The target is an ABM domain-containing protein from Verrucomicrobiales.

Target sequence: MVFVNLQLRIKKGLESEFIEELNVLLKETRAYEGCHAVYFIQNQDDPSNLEFCSKWDSRQHYENYLQWRIDSGILEDVSNRYGDGDPVWRYFDLVSEF

Starting nanobody, numbered sequentially along its chain: QVQLQESGGGLVQAGGSLRLSCAASGYTYIIFEMGWYRQAPGKEREFVAAIKLFGSTKYADSVKGRFTISRDNAKNTVYLQMNSLKPEDTAVYYCAASQDYDALDLYWGQGTQVTVSS

Backbone model:
């Protein structure tokens, strides 16, 4: 079980449009093999900072999904239209759940 | 295990151009960063250029404006376009790749010789 955090910076003024487009795509993400949960979150103090927090069977399951998005070209297309800096990936073990 | 194969090295006269290529294979995780280092005889290996998955680039000051790094994510292949070559650019050029975002652990290629004659 792996917890994946993806941190984004979005072009100022395009945050709402980005959210609308990603909400459609994230249905496919949640349905992908090995996905257990997807949270799409926005920083209350910095609205241009948006993040995904997701739970997967393994890092390989998540990176199979990520490769699928890369191969389709949608990841580059979305990044070019909305991105304002490099995304940051972090991978975590789930230590405890209460 | 990640394997890196460089190509495109050779002998060129000063002021000339070369294009290096490096293809990755054998990876199981996403390759978040690819780049080039070089080592001249009797010197330490030094950074040349790097490119992240979404196109952010870094260059050593000594090559800025002359070298251009680019990447084909579908092929996991990185390129180094080297223009206005100088004898000081003579070195073995090594491809490097990382499966972690901060490039803390690097895989290395075998190297390709670039020789710039005056």
């Amino acid at each position: 079980m792996v917890f994946v955090n993806l941190q984004l910076r979005i072009k100022k003024g395009l945050e709402s449009e980005f959210i609308e487009e990603l909400n459609v795509l994230l249905k496919e993400t949640r349905a992908y093999e090995g996905c257990h949960a997807v949270y799409f979150i926005q920083n209350q103090d910095d609205p241009s900072n948006l993040e995904f927090c997701s739970k997967w069977d393994s890092r390989q399951h998540y990176e199979n999904y990520l490769q699928w998005r890369i191969d389709s070209g949608i990841l580059e297309d979305v990044s070019n239209r909305y991105g304002d800096g490099d995304p940051v990936w972090r991978y975590f073990d789930l230590v405890s759940e209460f | 295990q990640v394997q890196l194969q460089e190509s495109g090295g050779g002998l060129v006269q000063a002021g000339g151009s070369l294009r290096l290529s490096c293809a990755a294979s054998g990876y199981t995780y996403i390759i978040f960063e690819m780049g080039w280092y070089r080592q001249a005889p009797g010197k330490e290996r030094e950074f040349v250029a790097a490119i992240k998955l979404f196109g952010s680039t870094k260059y050593a000051d000594s090559v800025k404006g002359r070298f251009t790094i680019s990447r084909d994510n579908a092929k996991n292949t990185v390129y180094l376009q080297m223009n206005s070559l100088k004898p000081e650019d003579t070195a073995v050029y090594y491809c490097a790749a990382s499966q972690d975002y901060d490039a803390l652990d690097l895989y290395w290629g075998q190297g390709t010789q670039v020789t710039v004659s005056s």

All structures here, and all gains or losses in binding, are computed rather than measured.

The starting nanobody is the first reference. In its CDR2, L53 rests against target I70 and S56 hydrogen-bonds to target D86. What do L53→I and S56→G do?

Result: Predicted affinity falls sharply, and the mutant has no reliable pose. Glycine cannot supply serine's hydroxyl and may loosen the loop, though either mutation could be responsible.

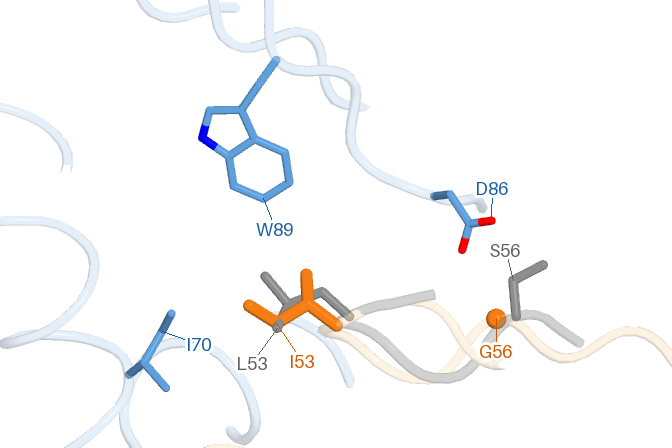
L53→I and S56→G near target I70, D86 and W89, with old side chains gray, new ones orange and target residues blue. Only one of the repeated predictions is pictured each time, with dashes for its possible hydrogen bonds; the text follows the consensus of the predictions, so the two can differ.

Binder Y29 in CDR1 touches target R59, Q60 and E63, while F54 in CDR2 lies against target L75, S79, P87 and W89. How does a mutant with Y29→F and F54→S fare?

Result: It is predicted to bind more weakly, and its placement is uncertain. Serine probably covers little of the largely nonpolar patch under the ring.

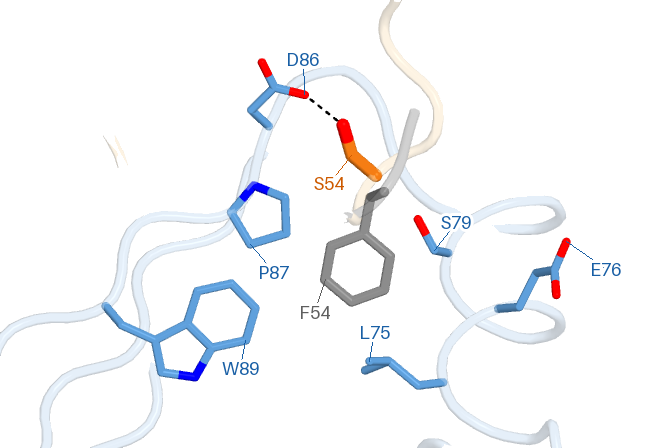
F54→S beside target L75, S79, P87 and W89.

In CDR3, Y101 lies along target P87, V88 and W89 and hydrogen-bonds to the P87 backbone. What if Y101→Q is paired with F54→D, which replaces the other ring on P87 and W89?

Result: Predicted affinity falls steeply, with no dependable pose. Exchanging two aromatic rings for polar groups likely sacrifices much buried surface.

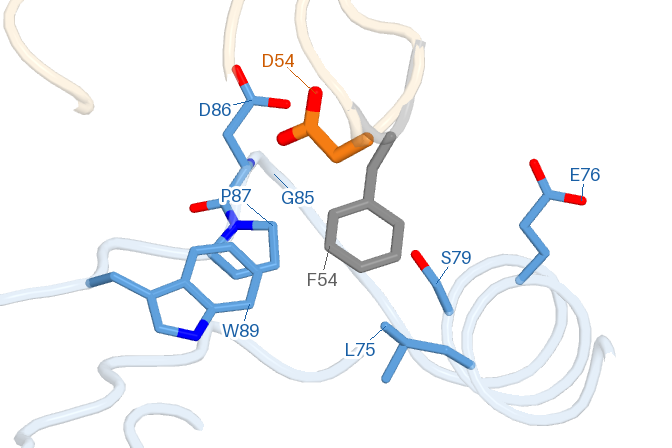
F54→D, overlaid on the earlier design's pose, near target L75, S79, P87 and W89.

F32 in CDR1 contacts target L66 and W89, whereas D102 in CDR3 has no lasting partner. What follows from F32→Y and D102→E?

Result: Predicted affinity rises, and this mutant becomes the reference. Y32 keeps W89, trades L66 for target Y91, and hydrogen-bonds to target E63 and Y91. Binder L53 also reaches W89. Since E102 makes no steady contact, the new hydroxyl is the likelier cause, although the two mutations are not separated.

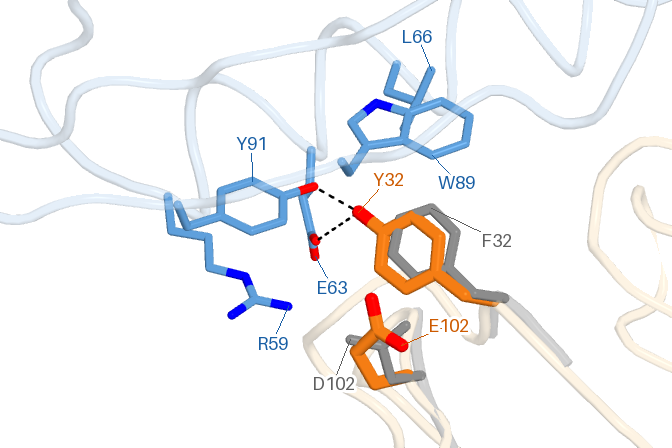
F32→Y and D102→E, with target E63, L66, W89 and Y91.

Neither M34 in CDR1 nor D100 in CDR3 touches the target consistently. Do M34→D and D100→N matter?

Result: The mutant is predicted to bind more tightly, and both mutations carry forward. N100 hydrogen-bonds to target R59, while D34 still has no partner. In CDR2, K52 gains a salt bridge and S56 a backbone hydrogen bond, both with target D86, and F54 shifts from target P87 and W89 to I70. These polar links may explain the gain, but neither mutation can be credited alone.

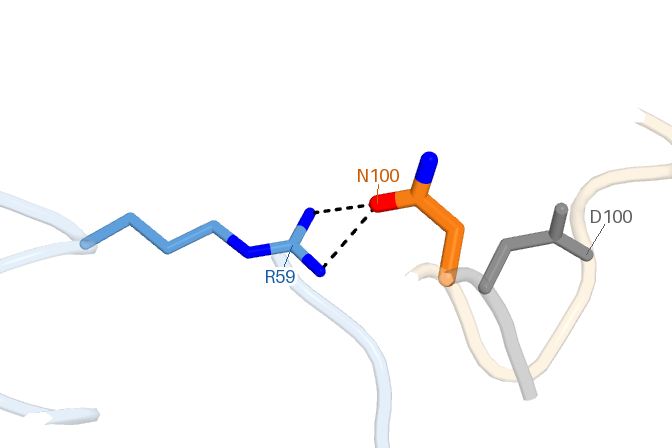
D100→N beside target R59.

I30 in CDR1 sits against the target's helical residues E63, L66 and Q67, and G55 in CDR2 grazes target D86. What happens with I30→Y and G55→D?

Result: Predicted binding is far weaker, and no trustworthy pose emerges. Tyrosine may crowd the helix, and aspartate may repel D86.

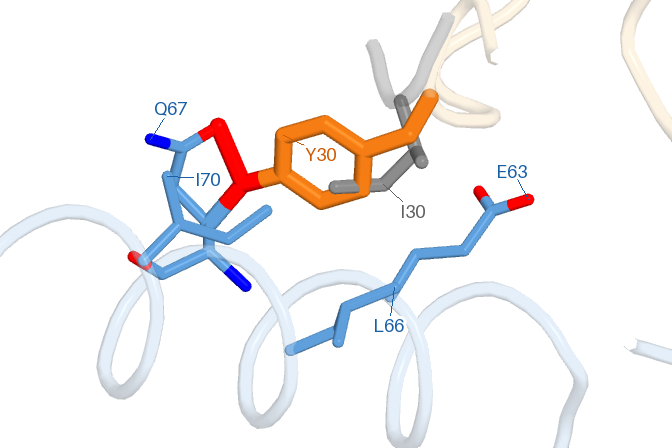
I30→Y among target E63, L66, Q67 and I70.

What about G55→Q, beside target D86, together with Y101→L, which replaces the ring along target P87, V88 and W89?

Result: Predicted affinity falls. L101 only brushes those three residues and loses the hydrogen bond to P87. Q55 finds no stable partner, and binder S56 loses its backbone bond to D86. Both losses plausibly contribute.

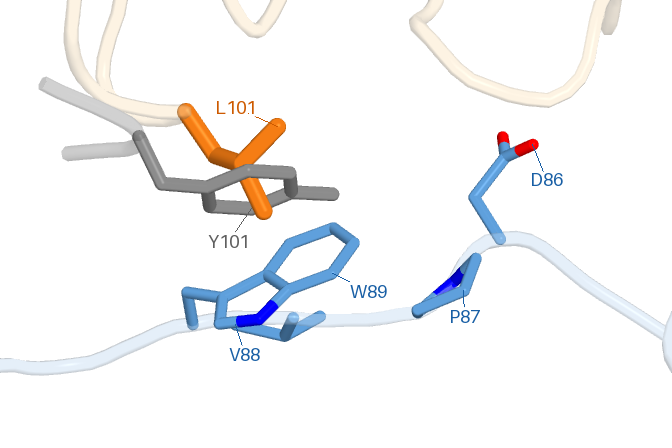
Y101→L beside target P87, V88 and W89.

In the reference, binder Y29 only skims target Q67, and N100 hydrogen-bonds to target R59. How do Y29→R and N100→I change things?

Result: The mutant is predicted to bind much more weakly. R29 forms a salt bridge with target E63 and I100 meets target Y91, but the bond to R59 goes, as does binder Y101's packing against P87. The new contacts apparently fail to repay what is disturbed.

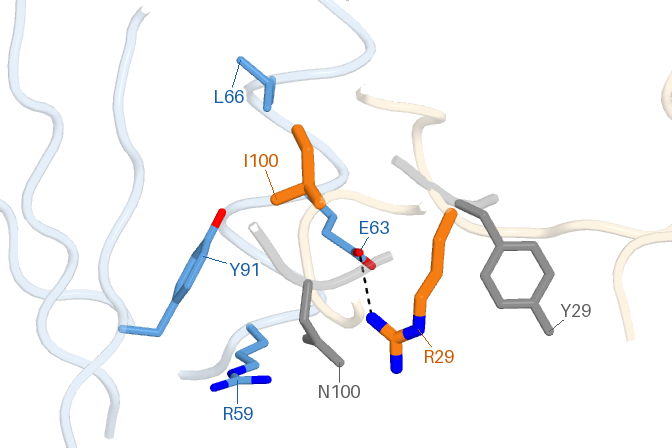
Y29→R and N100→I near target R59, E63 and Y91.

T28 in CDR1 lightly touches target Q60 and N64. What comes of T28→M along with Y101→H, at the tyrosine bonded to target P87?

Result: Predicted affinity is about unchanged, so the reference stays. M28 hydrogen-bonds through its backbone to Q60, and H101 keeps target V88 and W89 but loses P87. Histidine's flat ring may partly stand in for tyrosine's, or the new bond may offset a loss.

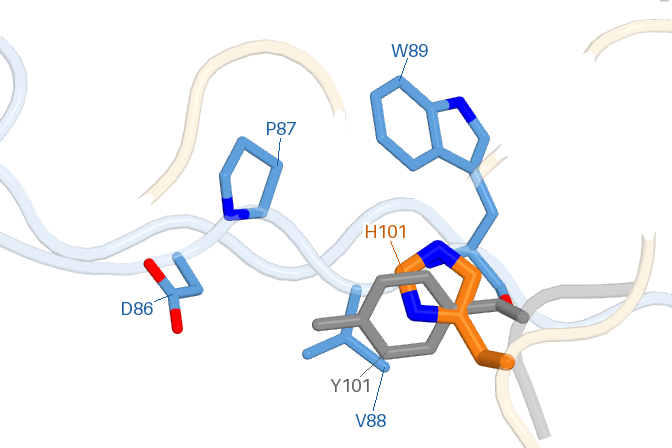
Y101→H beside target P87, V88 and W89.

Binder F54 now rests on target I70, L75 and E76, with G55 just reaching target D86. What is the effect of F54→W and G55→I?

Result: Predicted affinity falls a long way. W54 keeps those contacts and adds target W89, and I55 presses on target D86, P87 and W89. However, binder K52 loses its salt bridge and S56 its backbone bond to D86, suggesting that the added bulk displaces more valuable polar links.

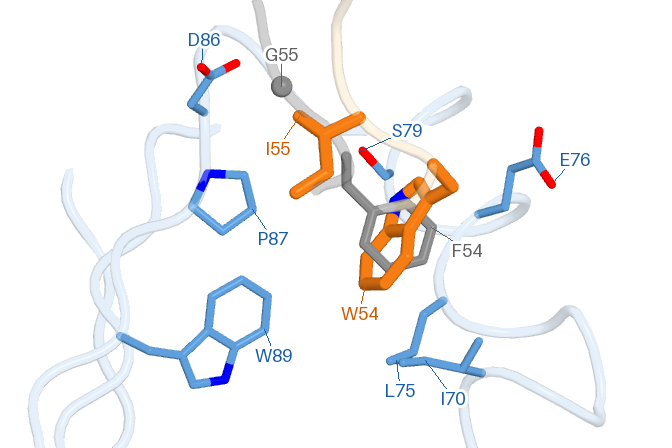
F54→W and G55→I among target I70, L75, D86 and W89.

Suppose I30→S shrinks the side chain against target E63, L66 and Q67, while Y101→F removes the hydroxyl of the tyrosine bonded to target P87. What then?

Result: Much weaker binding is predicted, without a reliable pose. Lost helix packing, the missing hydrogen bond, or both could account for it.

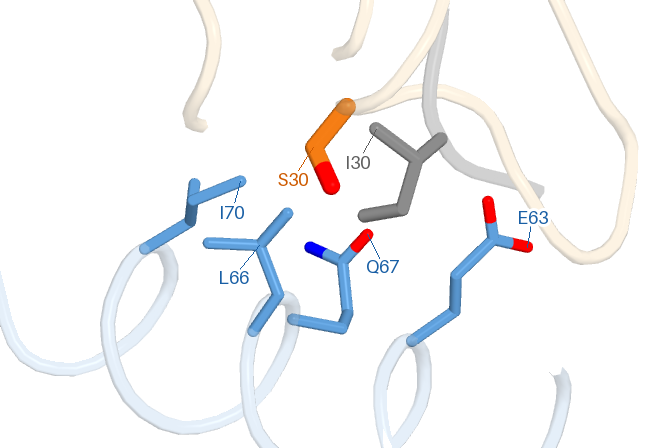
I30→S, overlaid on the earlier design's pose, near target E63, L66 and Q67.

In CDR3, the Q99 backbone hydrogen-bonds to target R59, and L106 has no regular contact. Where do Q99→E and L106→F lead?

Result: Predicted affinity falls. E99 keeps the backbone bond and F106 stays unengaged, so local contacts do not explain it. Farther off, binder K52 parts from target D86 and F54 from target E76, hinting at an indirect effect.

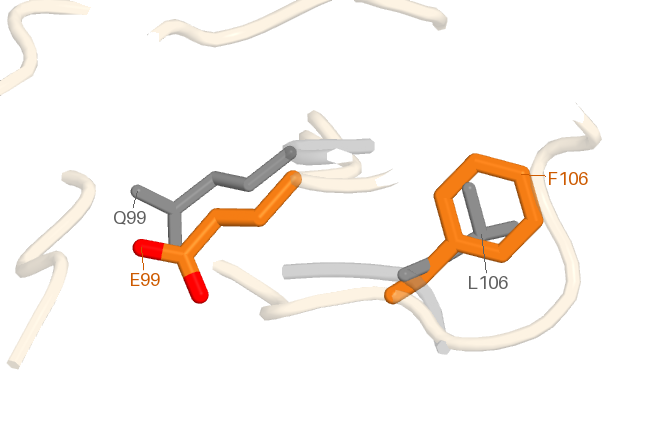
Q99→E and L106→F, with no target residue near enough to draw.

How does the binder respond to F54→K, at the ring on target I70, L75 and E76, combined with G55→S beside target D86?

Result: It is predicted to bind far more weakly and cannot be placed with confidence. Lysine could in principle pair with E76, but likely covers I70 and L75 poorly. Losing glycine may also strain the loop.

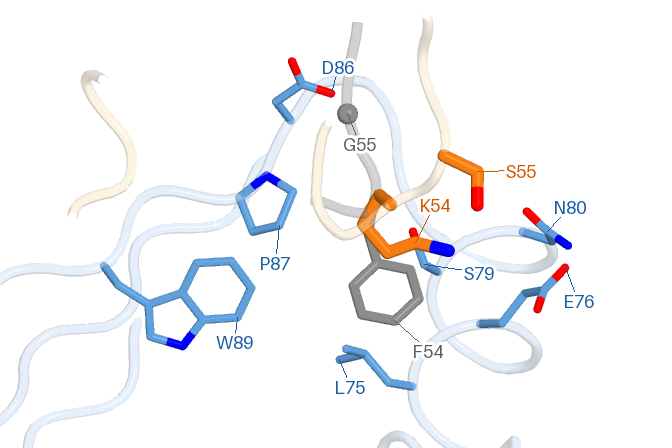
F54→K and G55→S near target L75, E76, D86 and W89.

Binder L53 leans on target I70 and W89, while Y29 has only glancing contact with target Q67. What do Y29→L and L53→G bring?

Result: Predicted affinity falls heavily, and the pose is unresolved. Glycine removes a nonpolar side chain and adds flexibility, which could unsettle CDR2.

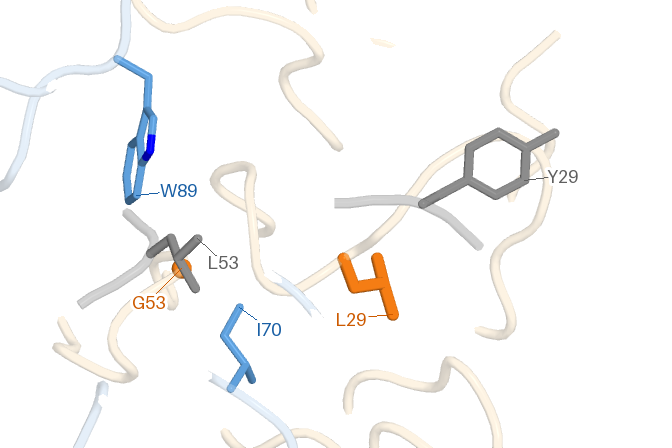
L53→G and Y29→L, with target I70 and W89.

What if I30→N puts an amide against target E63, L66 and Q67, while L53→I reshapes the side chain on target I70 and W89?

Result: The mutant is predicted to bind more weakly. I53 keeps both partners, and N30 makes backbone-mediated hydrogen bonds with E63 and Q67. Binder Y27 gains bonds to target Q60 and E63, but Y32 loses its bond to E63, and F54 leaves target I70 and E76. The rearrangement seems to cost more than it supplies.

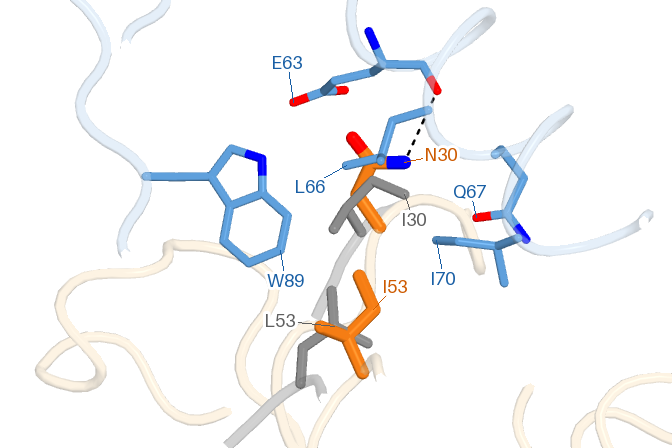
I30→N and L53→I near target E63, L66, Q67, I70 and W89.

Binder Y32 hydrogen-bonds to target E63 and Y91 and lies against W89 and Y91. How does Y32→L fare alongside Y29→H, at the fringe of target Q67?

Result: Predicted affinity falls sharply, leaving no credible pose. Leucine offers neither ring nor hydroxyl, a likely cause, although H29 may contribute.

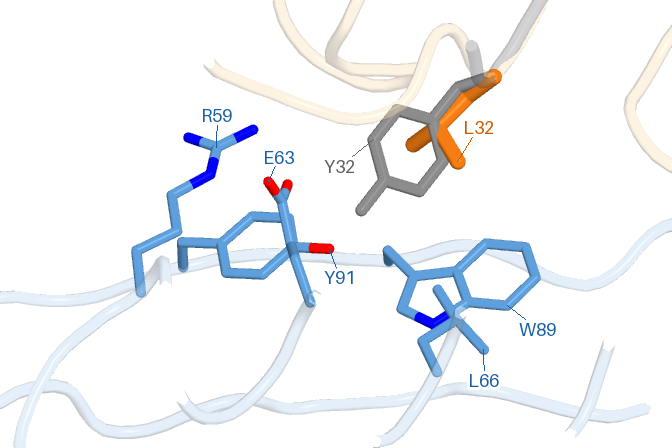
Y32→L among target E63, L66, W89 and Y91.

And if Y29→F, at the light contact with target Q67, accompanies Y101→L, along target P87, V88 and W89?

Result: Weaker binding is predicted. F29 has no persistent contact, and L101 merely skims P87 and V88 without a hydrogen bond. Both mutants carrying L101 lose ground, suggesting that leucine fits this strand less well than a flat ring.

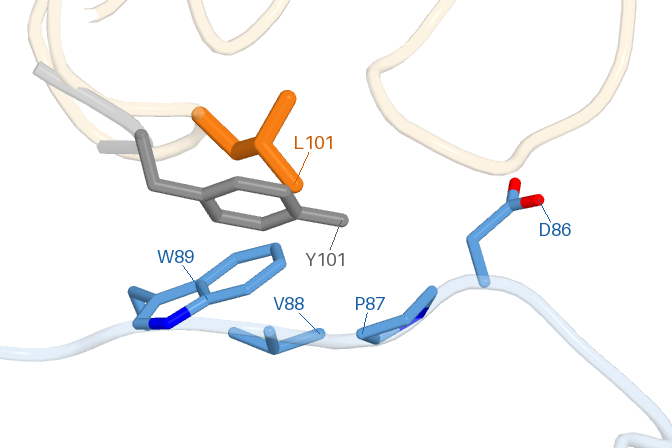
Y101→L near target D86, P87, V88 and W89.

In CDR1, Y29 brushes target Q67 and E33 has no settled partner. What happens with Y29→N and E33→N?

Result: Predicted affinity rises, making this the reference. N29 hydrogen-bonds to target E63, which its short amide seems well placed to reach. N33 makes no steady contact, but removing a negative charge may also help against an acidic target.

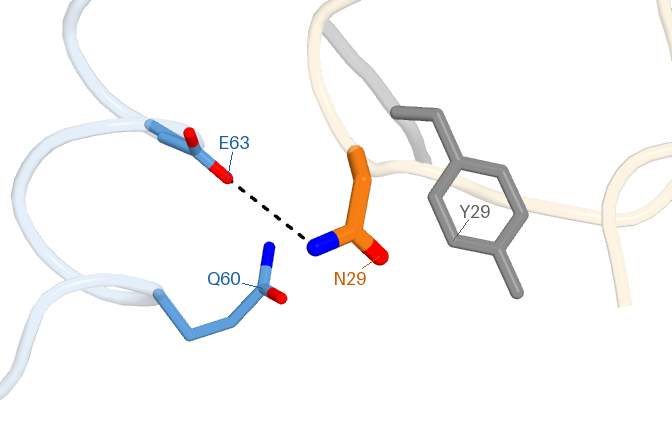
Y29→N beside target Q60 and E63.

Binder Y32 bonds to target E63 and Y91, and the Q99 backbone to target R59. What do Y32→F and Q99→V do?

Result: Predicted affinity falls. V99 preserves the backbone bond, while F32 contacts target L66, W89 and Y91 but loses both hydrogen bonds. This again points to the hydroxyl, without excluding a cost from valine.

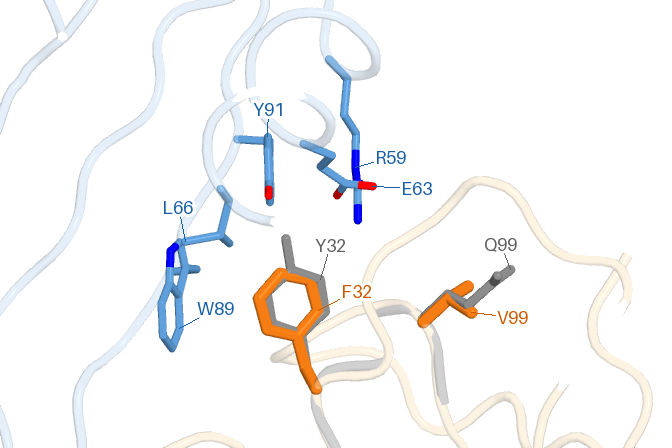
Y32→F and Q99→V near target R59, E63, W89 and Y91.

The best design overall carries Y29→N, F32→Y, E33→N, M34→D, D100→N and D102→E. It has a confidently modelled interface and is predicted to bind far more tightly than the start.

Final sequence: QVQLQESGGGLVQAGGSLRLSCAASGYTNIIYNDGWYRQAPGKEREFVAAIKLFGSTKYADSVKGRFTISRDNAKNTVYLQMNSLKPEDTAVYYCAASQNYEALDLYWGQGTQVTVSS

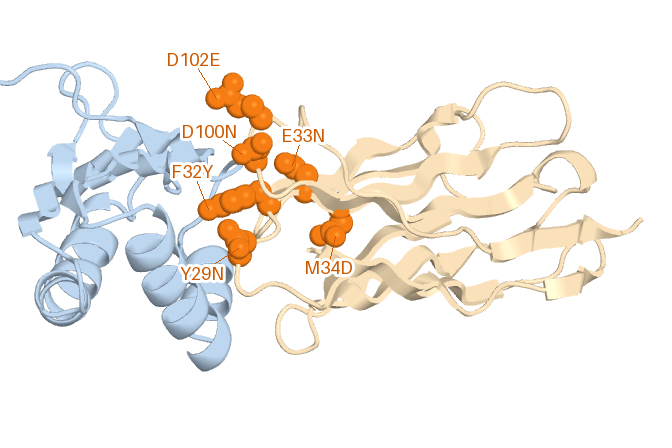
The final complex, with the target pale blue, the binder pale orange and side chains that differ from the start as orange spheres.

Against this target, the predictions favor nonpolar packing secured by hydrogen bonds and a salt bridge. In CDR1, that means isoleucine at 30 against the helix around target L66, tyrosine at 32 linking target E63 and Y91, and a small amide at 29 for E63. In CDR2, they favor leucine at 53 on target W89 and phenylalanine at 54 across target I70, L75, E76 and P87, with glycine at 55 apparently leaving room for K52 and S56 to hold target D86. In CDR3, the backbone at 99 meets target R59, and position 101 suits a flat ring along target V88 and W89, with tyrosine also bonding to P87.

Since the mutations come in pairs, single-position lessons remain inferences. Still, the predictions argue against polar replacements at binder positions 30 and 54, a side chain at 55, leucine at 32 or 101, and extra bulk that costs the links to target D86.